The surface covered by the nanobody in this run was a mostly helical patch on an aldolase from Sphingomonadaceae, edged by loops and mixing apolar side chains with charged ones. The sequence used may be only one domain of the enzyme.

Target: MTGFQDRERAEAEQFAHDADTLFRIQARRNRLLGEWAAQRMKLSPAETEAYAKGVVQADFEEAGDEDVIRKLMGDIIAAGADTTEGEVRLMLEAKQVEARRQFLT

Starting nanobody: QVQLVESGGGLVQAGGSLRLSCAASGRTLSSYTMGWFRQAPGKEREFVAAINAIGGSTYYADSVKGRFTISRDNAKNTVYLQMNSLKPEDTAVYYCAAYSAFARDFSPERVHYWGQGTQVTVSS

This is the structural model for those sequences.
Amino acid sequence: MTGFQDRERAEAEQFAHDADTLFRIQARRNRLLGEWAAQRMKLSPAETEAYAKGVVQADFEEAGDEDVIRKLMGDIIAAGADTTEGEVRLMLEAKQVEARRQFLT
Amino acid sequence: QVQLVESGGGLVQAGGSLRLSCAASGRTLSSYTMGWFRQAPGKEREFVAAINAIGGSTYYADSVKGRFTISRDNAKNTVYLQMNSLKPEDTAVYYCAAYSAFARDFSPERVHYWGQGTQVTVSS
């Protein structure tokens, strides 16, 4: 009984740490994605800062990545730059890896 | 979910002024180009004005240029339409609209989010 309760508490604490870690990695990834998209749109440094913050905030409404992909594609195309869904997904994967590395080092 | 809620509509005499507001909940508007549309009875929804997300460039339909002014206050997450020298032809339901960050095509098909609309009636 005591060992079961200790294990359940440890699992709950690990789940909370994992969720917090994932949230922070995802926020960092979305910032890196926003900075990439801003460079593609040739934004100034100040505009890049504002845009990247907006990308982080946009992702927090839906679980998963489809909101971010739709926003980035729409914004890049509307700015007169080229992109594809495949390119945005590839960059999302690259920035996920980079964000995890930055967070865990 | 983003909700855009317009306010400030009402009845006004020709030559008068009104200020419409569009407040957002659920999402920050700072990375969206914002605009206003209007729809008179029996007519299609038409573009009125837009303001870019960054840089603040503004665009107006010819029919309102010089009389209407669009502005935004990102700190209040709100967009405004100041309507001066109102005419009976300005009578319509006015809709707030959100586009991609750097939209320059203001067709209704490019709108990501619509508001509920607010009635503006200009009497002779």

All structures and binding effects were computed, and none was measured. Residues are numbered sequentially along each chain, without an antibody numbering scheme. Every change was made in the binder, and each candidate was compared with the reference, the best design up to that point. The first reference was the starting nanobody, which could not be placed on the target with confidence.

When F102Y/A103I was modeled, the complex with the target was destabilized. These CDR3 changes added a hydroxyl to an aromatic ring and enlarged its small neighbor. Neither design had a reliable pose, so no contact could explain the decline.

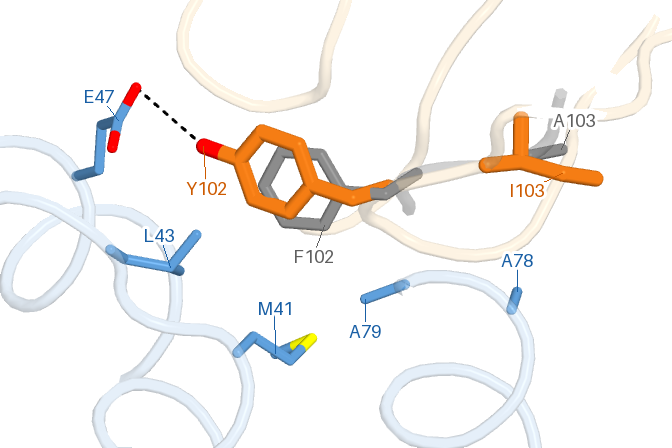
F102Y/A103I near target M41, L43, E47, A78 and A79, with old side chains in gray, new ones in orange and target residues in blue. The close-ups each come from a single predicted structure, whose polar contacts are dashed; the text follows the consensus of the predictions, so the two can differ.

Scoring of R27H/I54L placed its predicted binding about level with the reference. CDR1 traded a long cation for a shorter, mostly neutral ring, and CDR2 traded one apolar isomer for another. The pose remained uncertain, and the starting design was retained.

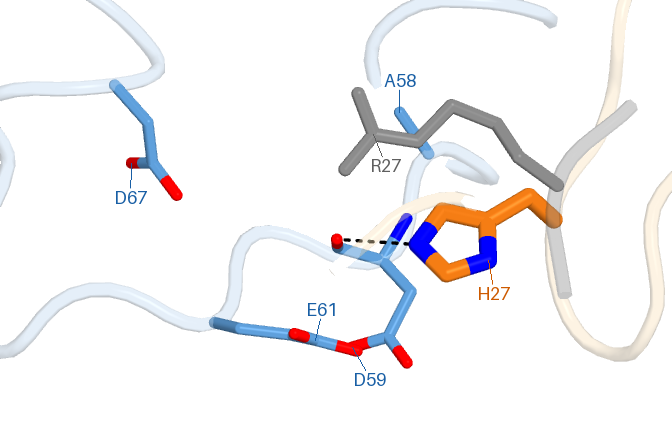
R27H with target A58, D59, E61 and D67.

For S31I/H112Y, predicted binding was higher, and a credible pose emerged. In CDR1, the new I31 packed against target Y51, G54, V55 and K71, and its backbone hydrogen-bonded to K71. Isoleucine plausibly suited this spot better than serine because it could cover a ring, a valine and the hydrocarbon stem of a lysine. Y112, in CDR3, only grazed target G74, although the separate contributions were not resolved. The pair became the reference.

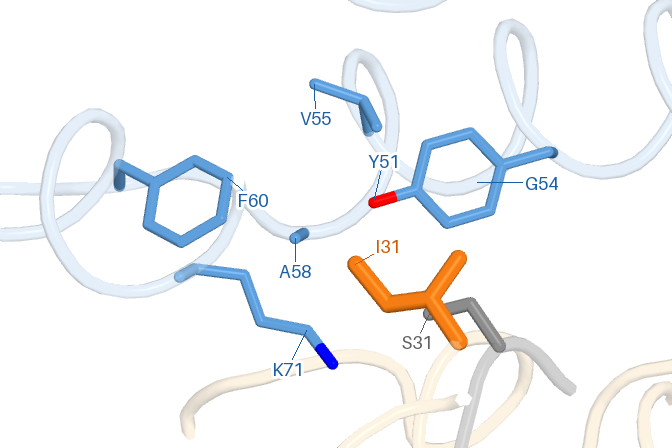
S31I with target Y51, G54, V55, A58, F60 and K71.

When S30I/S100T was modeled, the complex was strongly destabilized and its pose became uncertain. S30 in CDR1 had lightly touched target G54, while S100 in CDR3 had skimmed target K71, G74, D75 and A78. Both replacements branch close to the backbone, and either may have crowded the facing helix.

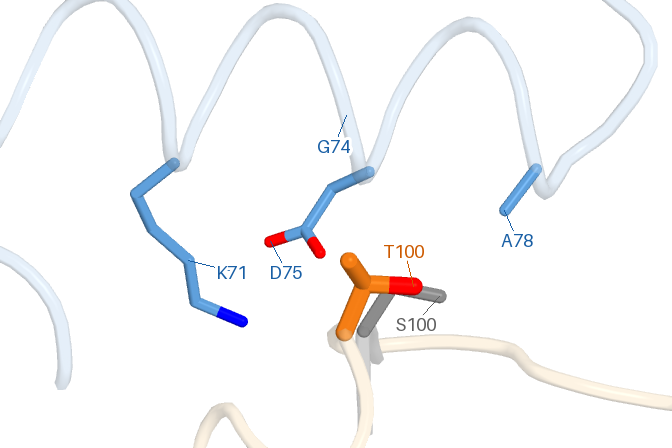
S100T laid onto the earlier pose, with target K71, G74, D75 and A78.

Scoring of T28L put predicted binding far below the reference. In CDR1, T28 had packed against target Q57 and hydrogen-bonded to its backbone. With leucine there was no dependable pose. The missing hydroxyl, the greater bulk or both could have been responsible.

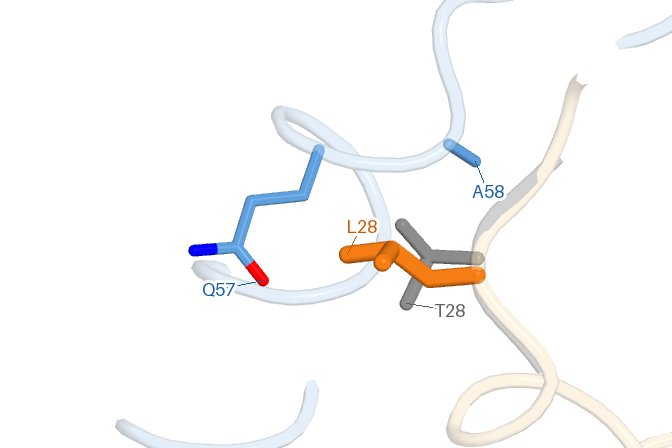
T28L laid onto the earlier pose, with target Q57 and A58.

For S100A, computed binding was stronger. Alanine made the same light contacts as serine with target K71, G74, D75 and A78, and binder F102 actually lost its packing on A78, so the contacts did not explain the gain. One possibility is that a tight space disfavored a hydroxyl with no partner. S100A was carried into the reference.

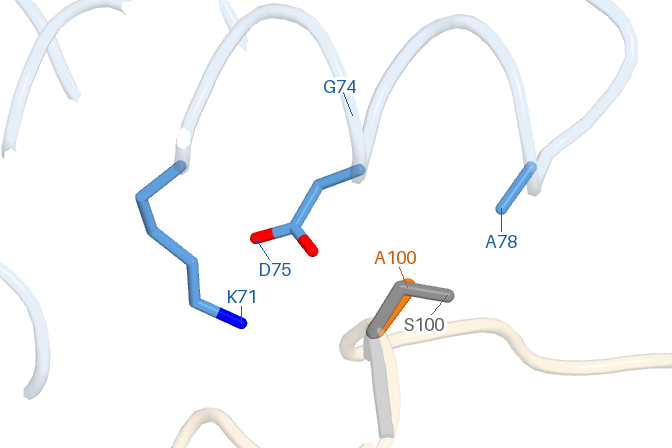
S100A with target K71, G74, D75 and A78.

Modeling Y99T/F102P gave a much less stable complex with no clear placement. Two CDR3 rings were removed: Y99 had brushed target K71, and F102 had packed against target A79. Proline also restricts the backbone, so the cause may have been lost surface or an altered loop shape.

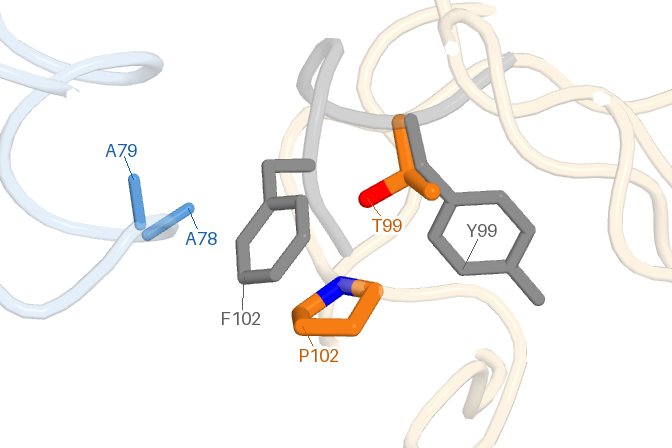
Y99T/F102P laid onto the earlier pose, with target A78 and A79.

Scoring of A101K placed it far below the reference in predicted binding. A101, in CDR3, had rested against target D75 and hydrogen-bonded to it through the backbone. A lysine beside an aspartate might have formed a salt bridge, yet the pose was lost. A backbone close enough to bond probably left little room for a long side chain.

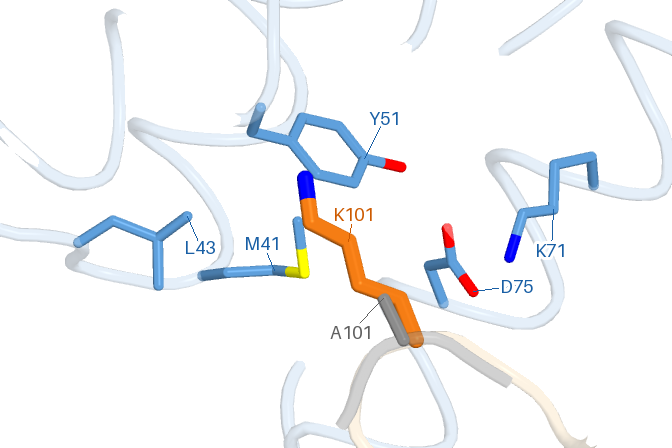
A101K laid onto the earlier pose, with target M41, L43, Y51, K71 and D75.

For S30T/I54H, predicted binding was lower. T30 grazed target G54 just as serine had. In CDR2, binder I54 had packed against target L43, E47 and Y51, whereas histidine packed only on A50. Binder A101 gained contact with Y51, but I31 lost target V55 and F102 lost target A79. The more polar ring seemed a poorer match for this patch, though its effect was not isolated.

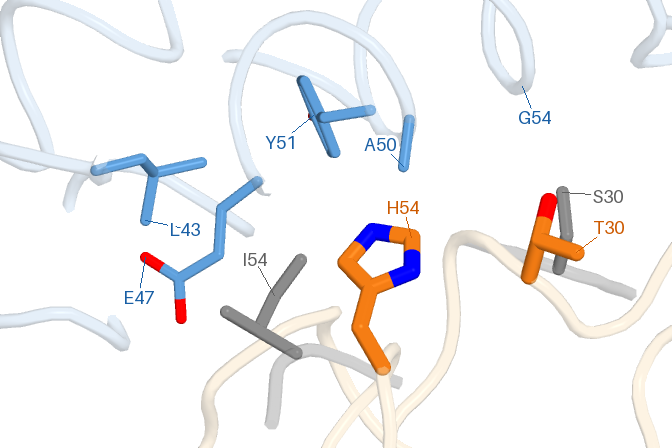
S30T/I54H with target L43, E47, A50, Y51 and G54.

When Y99T/Y112D was modeled, the complex was severely destabilized and could no longer be positioned reliably. Y99 had lightly touched target K71, and Y112 target G74 and D75. An aspartate at 112 could have repelled D75, but Y99T had already appeared in another steep decline and was equally suspect.

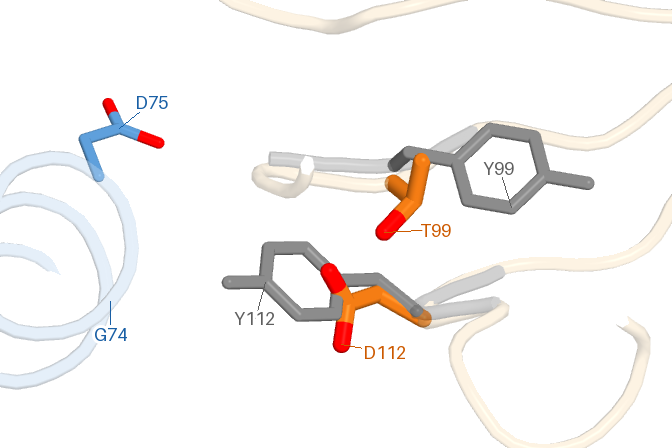
Y99T/Y112D laid onto the earlier pose, with target G74 and D75.

Scoring of R27N/A100R left predicted binding far beneath the reference, with no settled pose. R27 had formed a salt bridge with target D67, packed against A58 and F60, and hydrogen-bonded to the A58 backbone. Asparagine has neither the charge nor the reach to do all this. Meanwhile, arginine put a long chain where alanine had just met the helix carrying target G74.

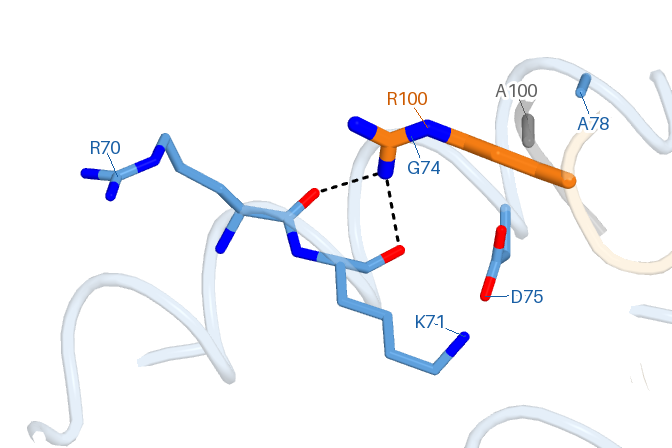
A100R with target R70, K71, G74, D75 and A78.

For Y32F/A101L, computed binding was much weaker and the pose was unresolved. Y32, in CDR1, had packed against target K71, and phenylalanine kept the ring without the hydroxyl. Leucine enlarged position 101 beside target D75. Taken with A101K, this pointed toward a size limit there, although Y32F could have contributed.

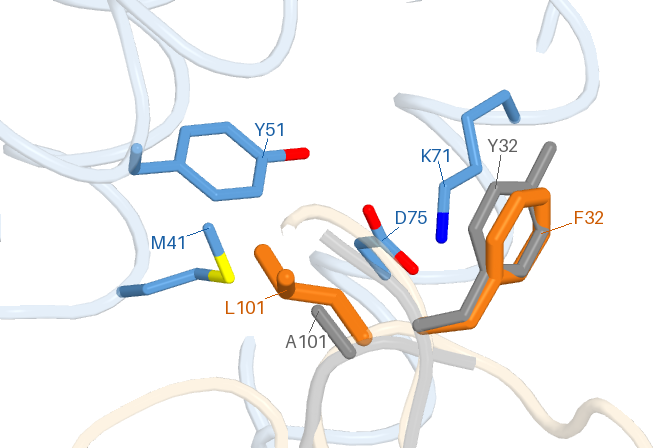
Y32F/A101L laid onto the earlier pose, with target M41, Y51, K71 and D75.

When I31R/Y99R was modeled, the complex lost much of its stability, along with any trustworthy pose. I31 had covered target Y51, G54, V55 and K71, and Y99 had also touched K71. The pair brought two positive charges toward a lysine and removed apolar packing, either of which could have been costly.

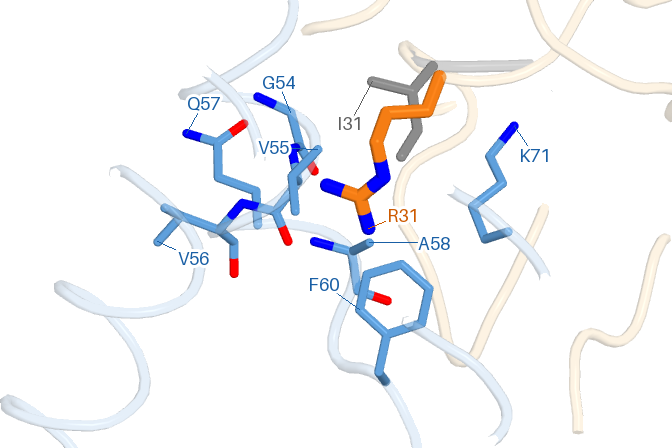
I31R laid onto the earlier pose, with target G54, V55, A58, F60 and K71.

Scoring of G26S/A100V predicted binding well below the reference, without a firm placement. G26 in CDR1 had skimmed target D59, and serine may have limited the turn available to that loop. Valine at 100 was apolar like alanine, but its branches may have crowded target G74 and its neighbors.

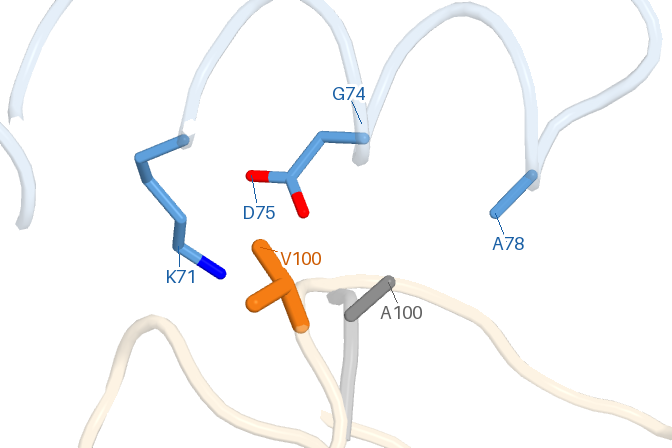
A100V laid onto the earlier pose, with target K71, G74, D75 and A78.

For T28S/F102L, predicted binding was higher. S28 only brushed target Q57 and A58, without the hydrogen bond made by threonine. L102 lightly touched target L43, A78 and A79, where phenylalanine had packed on A79 alone, and binder A101 shifted its packing from target D75 to Y51. Smaller side chains may have let the loops settle, but neither change could be credited alone. That hydrogen bond was evidently dispensable here, making bulk the likelier problem with T28L. Both changes entered the reference.

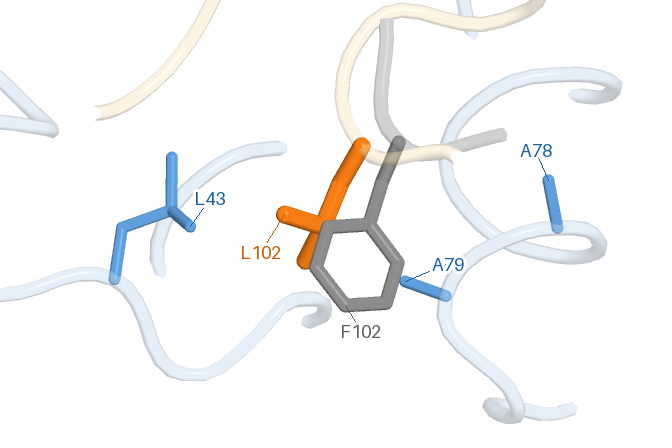
F102L with target L43, A78 and A79.

When Y112R was modeled, the complex was markedly destabilized and its pose became doubtful. Tyrosine had made only glancing contact with target G74 and D75, too little to explain so large an effect. The ring may have supported the shape of CDR3, and a positive charge near D75 was no substitute.

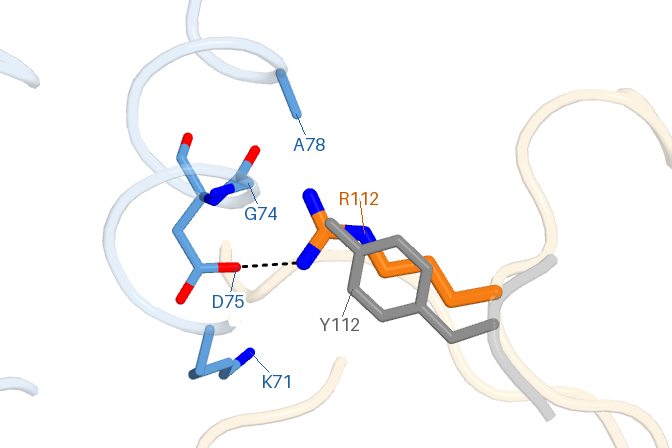
Y112R with target K71, G74, D75 and A78.

Scoring of G55R put it far below the reference in expected binding. Binder G55, in CDR2, had made no lasting contact, while arginine packed against target E47 and formed a salt bridge with it. L102 also gained target M41, but R27 lost its packing on F60 and binder I54 lost L43. The new ion pair seemingly came at the expense of the wider fit, or of a loop shape that needed glycine.

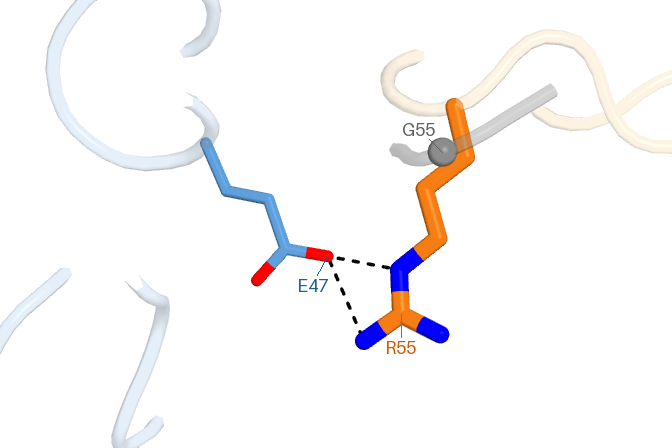
G55R with target E47.

For S30K/A100L, predicted binding was far lower, and no convincing pose remained. Both original side chains had been small and in light contact, S30 with target G54 and A100 with target K71, G74, D75 and A78. A target glycine lets a partner approach the helix backbone closely, so either enlargement may have held the surfaces apart.

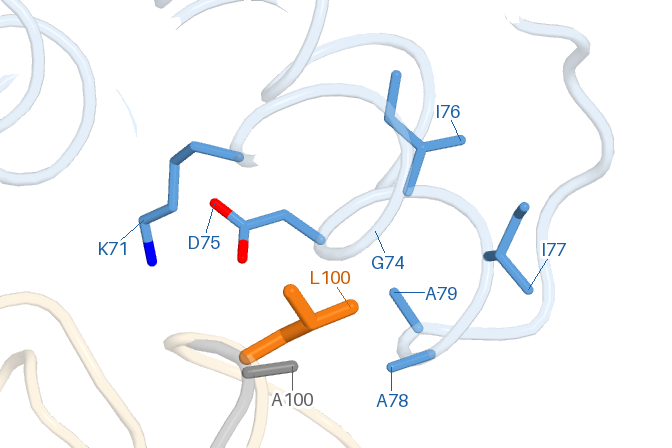
A100L with target K71, G74, D75, A78 and A79.

When A100Y/L102V was modeled, the complex was greatly destabilized and lacked a definite pose. Tyrosine placed a large ring where alanine had skimmed the helix, and valine shortened the side chain that had reached target L43, A78 and A79. Every enlargement at 100 had fared badly, consistent with crowding, although each came with a second change.

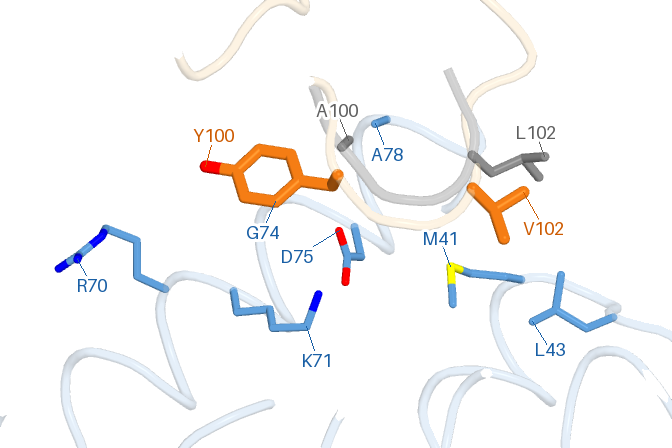
A100Y/L102V with target M41, L43, R70, K71, G74, D75 and A78.

The best design overall combined T28S, S31I, S100A, F102L and H112Y. Its predicted binding was far better than that of the start, and its interface was modeled with moderate confidence.

Final nanobody: QVQLVESGGGLVQAGGSLRLSCAASGRSLSIYTMGWFRQAPGKEREFVAAINAIGGSTYYADSVKGRFTISRDNAKNTVYLQMNSLKPEDTAVYYCAAYAALARDFSPERVYYWGQGTQVTVSS

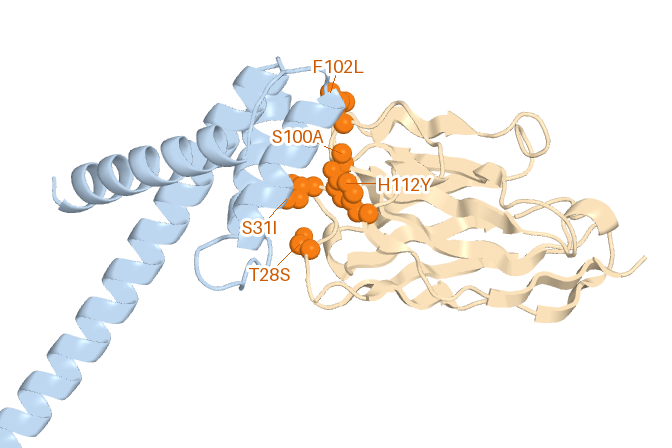
The whole final complex, with the target in pale blue, the binder in pale orange and side chains that differ from the start as orange spheres.

On this target, the predictions favored an apolar center supported by a few polar contacts. Binder I31 covered target Y51, G54, V55, F60 and K71, with its backbone bonded to K71 and the Y32 ring against the same lysine. Binder R27 supplied a long, positive side chain that packed on A58 and F60 and paired with D67. Binder I54 laid an aliphatic surface against L43 and E47, while the backbone of framework Q1 bonded to target E61.

In CDR3, the predictions favored alanine at both 100 and 101, with A101 packing on target Y51 and bonding to D75 through its backbone. The best design also had leucine at 102, tyrosines at 99 and 112, and small residues at 26, 28, 30 and 55, though most of these preferences rested on paired changes. The predictions argued against added bulk at 28, 100 and 101, and against placing a positive charge at 55, 101 or 112 simply because a target acid lay nearby.